A binder for this site on the excalibur calcium-binding domain-containing protein from Rhodobacterales has to reconcile several kinds of chemistry. Acidic and basic side chains lie among phenylalanines, a methionine and a proline, spread over helices and loops. Covering the nonpolar groups risks stripping water from the charged ones, which then need polar partners.

Target sequence: MSKLRIALVSLVGALALSACNTPKALQSRYDTMSTASLWIEHGSTLTEPLALAFVEAELGMRGETSNRSDYIGRRTASAYRQSLYTRSASPVYDRNCSDFPSAAAAQQFFLRSGGPVSDPHGLDRDGDGFACEWGRSVSQWANAGRTRVAREMAAISRPRVTASRTCYTGPRGGRYTITSSGNRNYGGC

Starting binder, a 64-residue minibinder: MSEEELERKIAARENVLMDLRQIITESGNPNIREWAREELAVRVPDYERFMREYDRLEAARRAA

Structure prediction before any mutation:
């Protein structure tokens, strides 16, 4: 009676831990998650570093680089070109990075294969935790995201006149649009 | 979801599936090929769900 109950509890516990922690389980979880849910996970400070890496790789696979004030690399781009992981052995297959038509696909396979701690296919030779060209992409997206958010916040604090397709009526009844320089364009209506 | 947004999401998914197919046919590394096969199988049901929504919207438009 007690031995069977202990064995059943241990088996359930082991299966749950395996499913939650394996690279395959993490990748499958995020591959089937909605884009909206991926951005919620990405924005949460409770998301663990490995889970965040899988989330960003999946967003990258989907071509989803930003959402409102959030963007790929917001918390991860600082690792770019940092020697964080020891790399020692040459892989069996050379030039594995060329097998991937996208940097996001390379990163997904890297993480699936035990990255960032393990790199059996030589995809992260500088040891920053980003496979192939993924680190460059993350850095570029983070730079673009930071710049866009700063511009949008500055516009709220000190409103800018932007070009508009809205037609306004002037005091004498003329119809116009507003150019990006703030001038009236009476030919745009 | 707008029809334009749905079309963008479908096209992005098609690009992912085509990339995975390319890996399956061209990679010399059996581990990379096997990973791509597994990823393709996981993603097909998601793509089919988006295609069903597109077909539903197209059918509604033709009925109008």
């Amino acid at each position: 009676m007690s031995k069977l109950r202990i064995a059943l509890v241990s088996l359930v516990g082991a299966l749950a831990l395996s499913a939650c922690n394996t690279p395959k389980a993490l990748q499958s979880r995020y591959d089937t998650m909605s884009t909206a849910s991926l951005w919620i996970e990405h924005g949460s400070t409770l998301t663990e570093p490995l889970a965040l890496a899988f989330v960003e790789a999946e967003l990258g696979m989907r071509g989803e680089t930003s959402n409102r004030s959030d963007y790929i690399g917001r918390r991860t781009a600082s690792a770019y070109r940092q020697s964080l992981y020891t790399r020692s052995a040459s892989p069996v297959y050379d030039r594995n990075c060329s097998d991937f038509p996208s940097a996001a696909a390379a990163q997904q396979f890297f993480l699936r294969s035990g990255g960032p701690v393990s790199d059996p296919h030589g995809l992260d030779r500088d040891g920053d935790g980003f496979a192939c060209e993924w680190g460059r992409s993350v850095s570029q997206w983070a730079n673009a995201g930071r710049t866009r958010v700063a511009r949008e916040m500055a516009a709220i604090s000190r409103p800018r006149v932007t070009a508009s397709r809205t037609c306004y009526t002037g005091p004498r009844g003329g119809r116009y649009t507003i150019t990006s320089s703030g001038n009236r364009n009476y030919g745009g209506c | 979801m707008s029809e334009e947004e749905l079309e963008r999401k479908i096209a992005a998914r098609e690009n992912v599936l085509m990339d995975l197919r390319q890996i399956i046919t061209e990679s010399g590394n059996p581990n990379i090929r096997e990973w791509a096969r597994e990823e393709l199988a996981v993603r097909v049901p998601d793509y089919e769900r988006f295609m069903r929504e597109y077909d539903r919207l197209e059918a509604a438009r033709r009925a109008a």

Every structure and binding effect described here is a computer prediction, with no measurement behind it. Each design is compared with its parent, the best design up to that point. Replacements always refer to the binder.

## Design 1: I23L+S27V+E38D

In the starting binder, I23 in helix 1 rests on the target's P101, S27 in the loop hydrogen-bonds to target D99, and E38 in helix 2 forms a salt bridge with target R112. Replacing all three gives a design that ranks far lower and cannot be placed reliably on the target. Valine lacks serine's hydroxyl, aspartate has less reach than glutamate, and leucine branches differently from isoleucine. Any of these could be responsible.

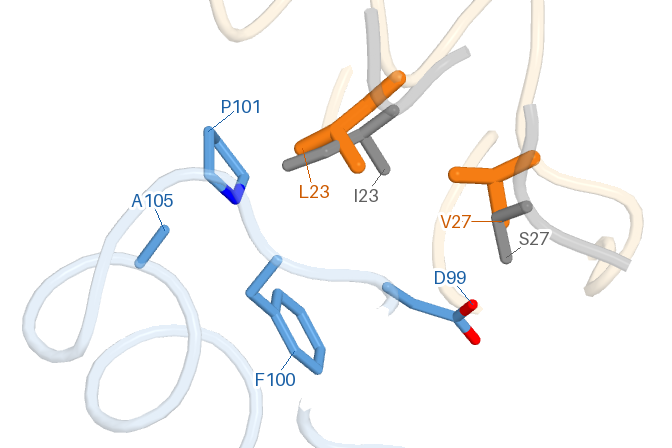
I23L and S27V near target D99, F100, P101 and A105, with old side chains gray, new ones orange and target residues blue. These views use one predicted model apiece and draw its polar contacts as dashes; only those that persist from model to model count as bonds in the text.

## Design 2: I32A

I32, early in helix 2, nestles against the target's N96, D99, F100 and F109. With alanine here the design ranks far lower, and no dependable binding mode emerges. A lone methyl group probably cannot cover the two aromatic rings as isoleucine does.

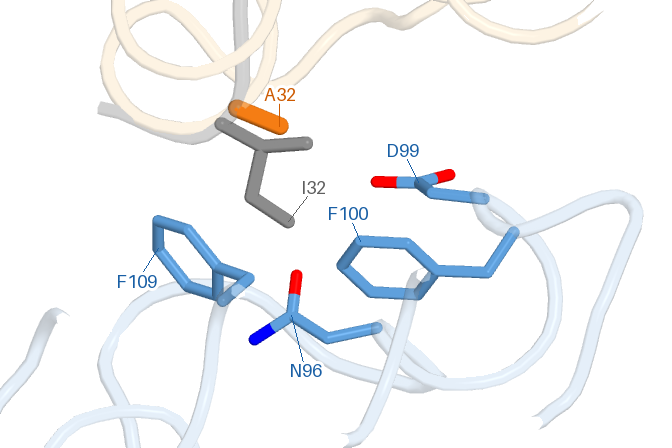
I32A laid onto the parent's pose, beside target N96, D99, F100 and F109.

## Design 3: V16F

V16 in helix 1 leans on the target's M61. The phenylalanine design ranks about level with the parent, which is retained.

The ring keeps M61 and also reaches target A104 and A105. Elsewhere, binder A12, D19 and Q22 gain contacts, while binder E39 leaves target Q27 and binder R43 loses its hydrogen bond to target Q108. There is evidently room for a ring, but the gains and losses may cancel.

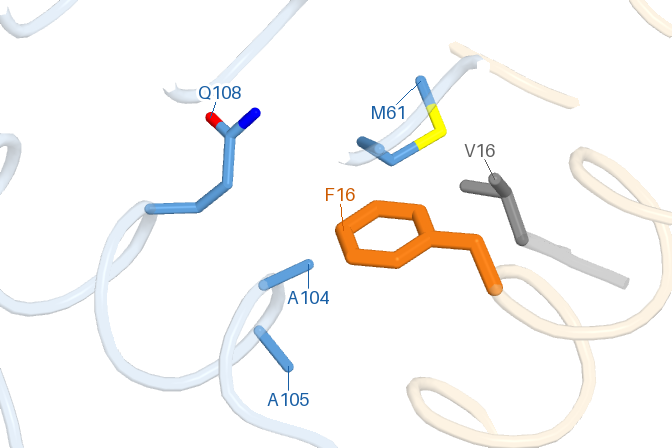
V16F with target M61, A104, A105 and Q108.

## Design 4: R43S

R43 in helix 2 forms salt bridges with the target's D31 and E58 and a hydrogen bond with its Q108. Serine ranks far lower, leaving the binder's position uncertain. Arginine's long, positive side chain can engage several acceptors at once, which a short hydroxyl is unlikely to match.

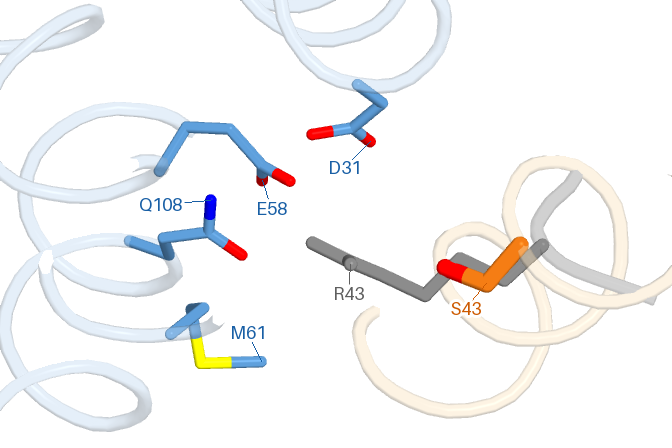
R43S laid onto the parent's pose, near target D31, E58, M61 and Q108.

## Design 5: E39L

E39 in helix 2 lies against the target's Q27, with its negative charge close to that of target D31. The leucine design ranks lower. The new side chain only grazes target Q27, D31 and Q108. Although the repulsion is gone, a hydrocarbon offers these polar groups no hydrogen bonds, which may explain the loss.

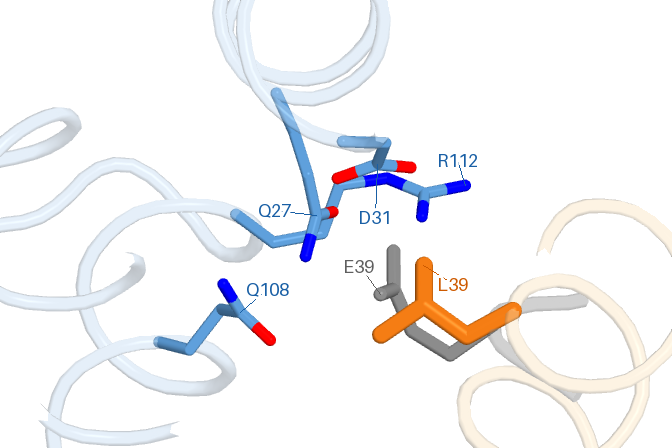
E39L among target Q27, D31, Q108 and R112.

## Design 6: R13H+G28D+I32V

R13 in helix 1 sits near the like-charged target R62, G28 in the loop skims target Y93 and D99, and I32 occupies the patch around target F100 and F109. The combination ranks far lower, without a trustworthy model of the complex. Valine may underfill the patch, and the new aspartate may repel D99 or strain the loop. These effects cannot be separated from each other or from that of the histidine.

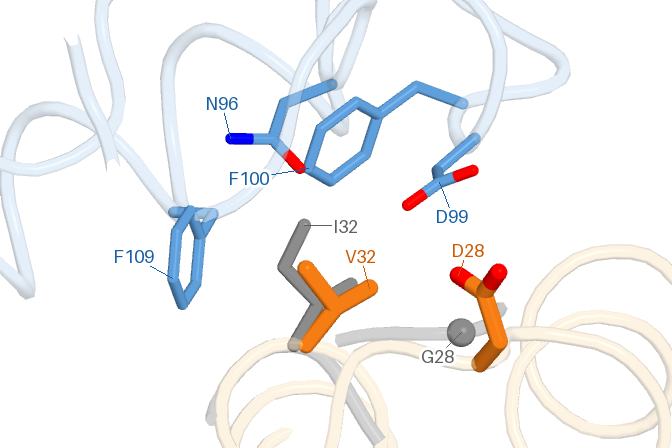
I32V and G28D laid onto the parent's pose, with target N96, D99, F100 and F109.

## Design 7: R43L

Leucine takes the place of the arginine that bridges target D31 and E58 and hydrogen-bonds to Q108. It ranks far lower, and the binder finds no convincing placement. Since both a small polar and a larger nonpolar side chain fare badly, this position probably needs arginine's charge and reach.

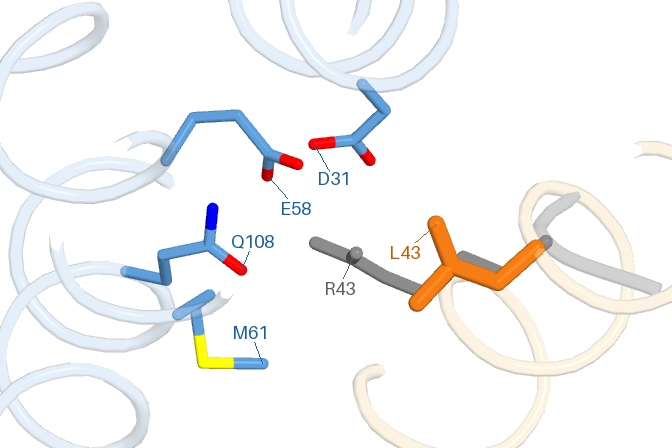
R43L laid onto the parent's pose, facing target D31, E58, M61 and Q108.

## Design 8: N31E

The binder's N31, near the start of helix 2, touches the target's H121. Glutamate ranks higher, and this design becomes the parent.

Binder E31 keeps the contact and adds a hydrogen bond to H121, while binder Q22 settles against target P101. The longer side chain, ending in a strong hydrogen-bond acceptor, plausibly suits the histidine better.

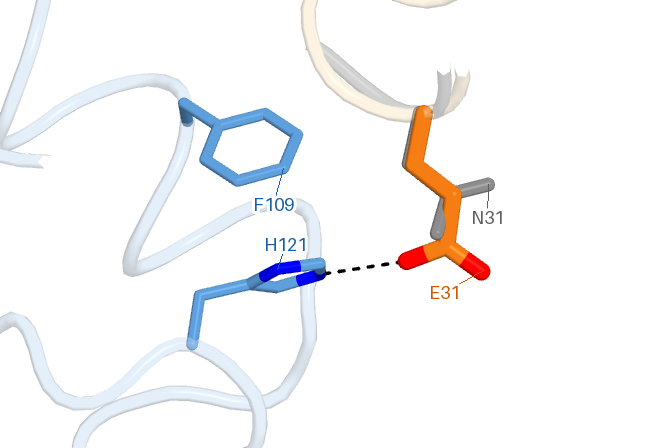
N31E beside target F109 and H121.

## Design 9: V16A

Alanine replaces the valine that lies against target M61. The design ranks higher, so V16A is carried forward with N31E.

A16 hardly reaches M61, and the binder shifts. Its R43 now lies against M61, and its K9 forms a salt bridge with target E64. Binder N29 loses a hydrogen bond to target N96, and binder E39 loses contacts with target Q27 and R112. Because phenylalanine is tolerated here, simple crowding is a poor explanation, and the benefit may instead come from the new seating.

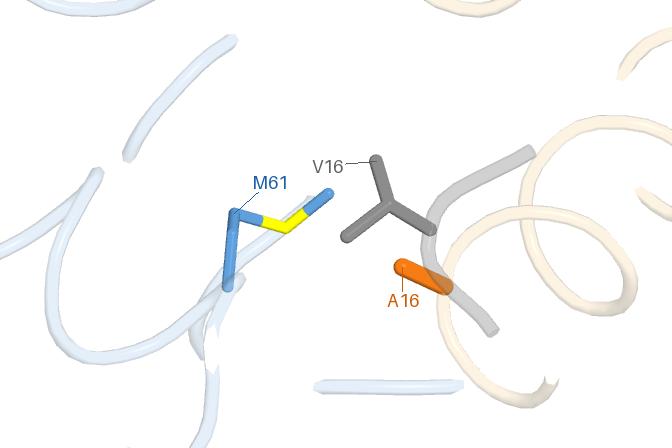
V16A opposite target M61.

## Design 10: I32A

In the present parent, I32 still contacts target N96, D99, F100 and F109. Shortening it to alanine yields a design that ranks far lower. The binder moves, and A32 makes no lasting contact with the target. The same result in two backgrounds suggests that isoleucine is an anchor.

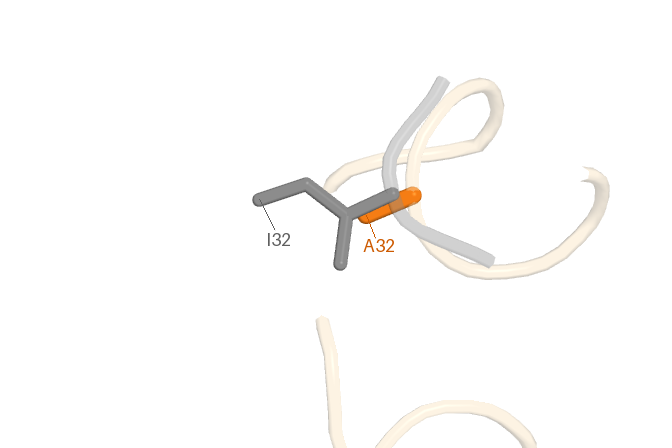
I32A, with the parent laid onto the new pose and no target residue close enough to draw.

## Design 11: W35I

W35 in helix 2 spreads across the target's F100, A105, Q108, F109 and R112 and hydrogen-bonds to its Q27. The isoleucine design ranks lower. It adopts a different pose, in which I35 has no consistent partner. Nonpolar character alone seems insufficient, as tryptophan supplies both a broad, flat surface and a hydrogen-bond donor.

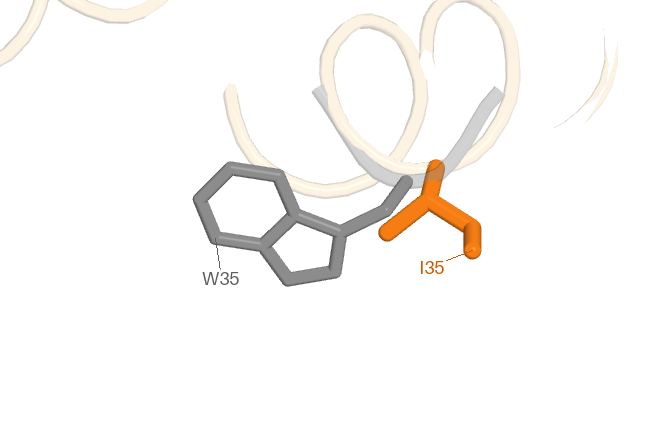
W35I, with the parent laid onto the new pose and no target residue near enough to show.

## Design 12: E31N

The binder's E31, which in this parent rests against target H121, reverts to asparagine. The result ranks far lower. N31 touches target F109 and H121, and binder L20 gains a contact with target M61, so the contacts do not explain the drop. Glutamate is nevertheless preferred in both comparisons, perhaps for its charge or its greater tendency to form a helix.

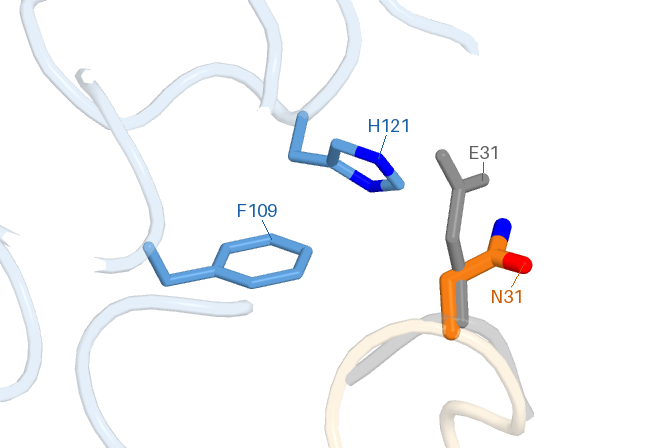
E31N with target F109 and H121.

## Design 13: D19S+N29Y+R43D

D19 in helix 1 touches target P101, and N29 in the loop hydrogen-bonds to target H121. R43 engages target D31, E58, M61 and Q108, close to the like-charged R62. This design ranks far lower, and its docking is unresolved. An aspartate facing two target carboxylates is a likely cause, consistent with the other replacements of R43, though the accompanying changes may contribute.

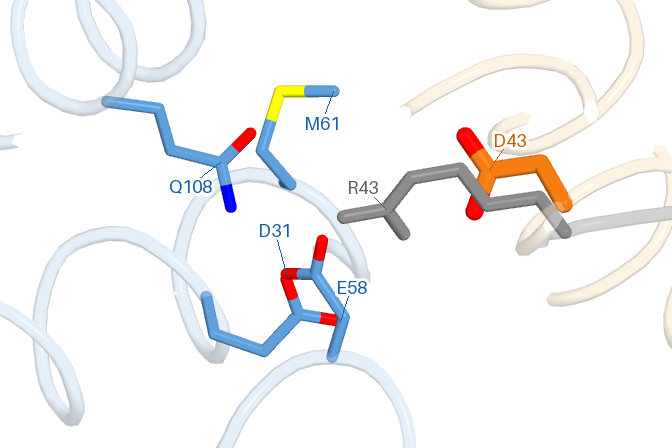
R43D near target D31, E58, M61 and Q108.

## Design 14: K9I+A12V+E38W

K9 in helix 1 pairs with target E64, nearby A12 brushes target M61, R62 and G63, and E38 pairs with target R112. Together the replacements rank far lower.

I9 has no steady partner, V12 meets target R62, and W38 lies against target K24, S28 and R112. Binder R8 takes over the pairing with E64, while binder Q22 leaves target P101. The added bulk may not compensate for the lost charges, but no single replacement can be blamed.

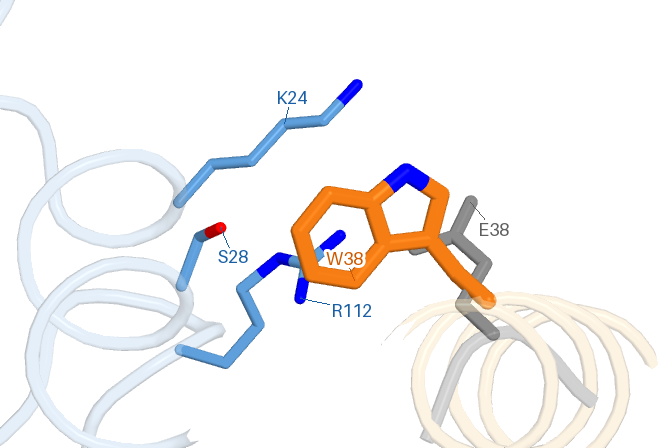
E38W against target K24, S28 and R112.

## Design 15: S2T+A11R+E39Q

Neither S2, at the binder's N-terminus, nor A11 in helix 1 has a regular target contact, while E39 remains near the negative charge of target D31. The design ranks higher, and all three replacements are kept.

Q39 hydrogen-bonds to target D31, whereas T2 and R11 stay out of contact. Binder R8 gains a salt bridge with target E64, binder N29 regains its hydrogen bond to target N96, and binder R43 loses its bond to target Q108. Glutamine removes a repulsion and, unlike leucine, stays polar. That is a plausible source of the gain, although E39Q is never tested alone.

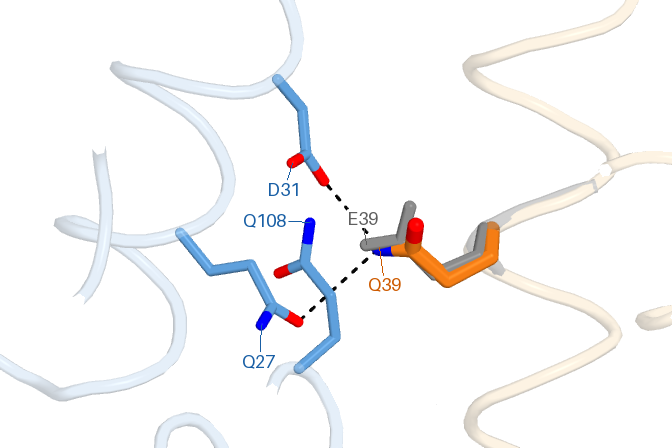
E39Q with target Q27, D31 and Q108.

## What the site asks of a binder

The best design carries S2T+A11R+V16A+N31E+E39Q. It ranks far higher than the starting binder, and its interface is predicted with confidence.

Its sequence: MTEEELERKIRARENALMDLRQIITESGNPEIREWAREQLAVRVPDYERFMREYDRLEAARRAA

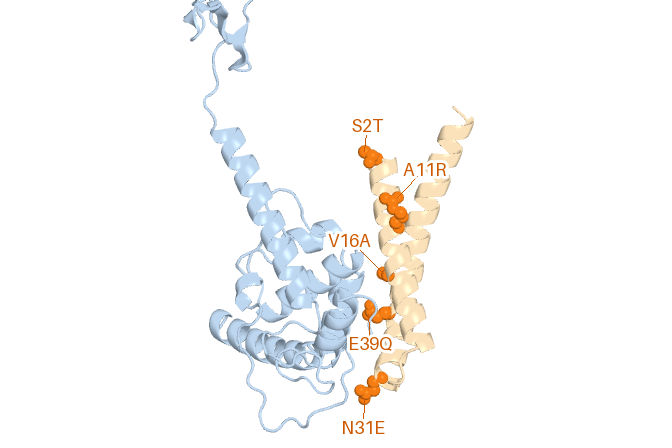
The whole final complex, with the target pale blue, the binder pale orange and side chains that differ from the start as orange spheres.

The predictions favor an interface carried by helix 2 of the binder. Position 32 needs a substantial nonpolar side chain such as isoleucine against target F100 and F109, and position 35 a broad ring with a donor, as in tryptophan. Position 43 calls for arginine facing the acidic patch around target E58, and position 31 for glutamate beside target H121. Alanine is the best option tried at 16, where phenylalanine's extra contacts bring no advantage.

With less certainty, because the evidence comes from combined replacements, the predictions favor a neutral amide at 39 and keeping the charged partners of target E64 and R112. They argue against shrinking the side chains at 32 and 35, removing the positive charge at 43, or putting a hydrocarbon among the polar groups around 39.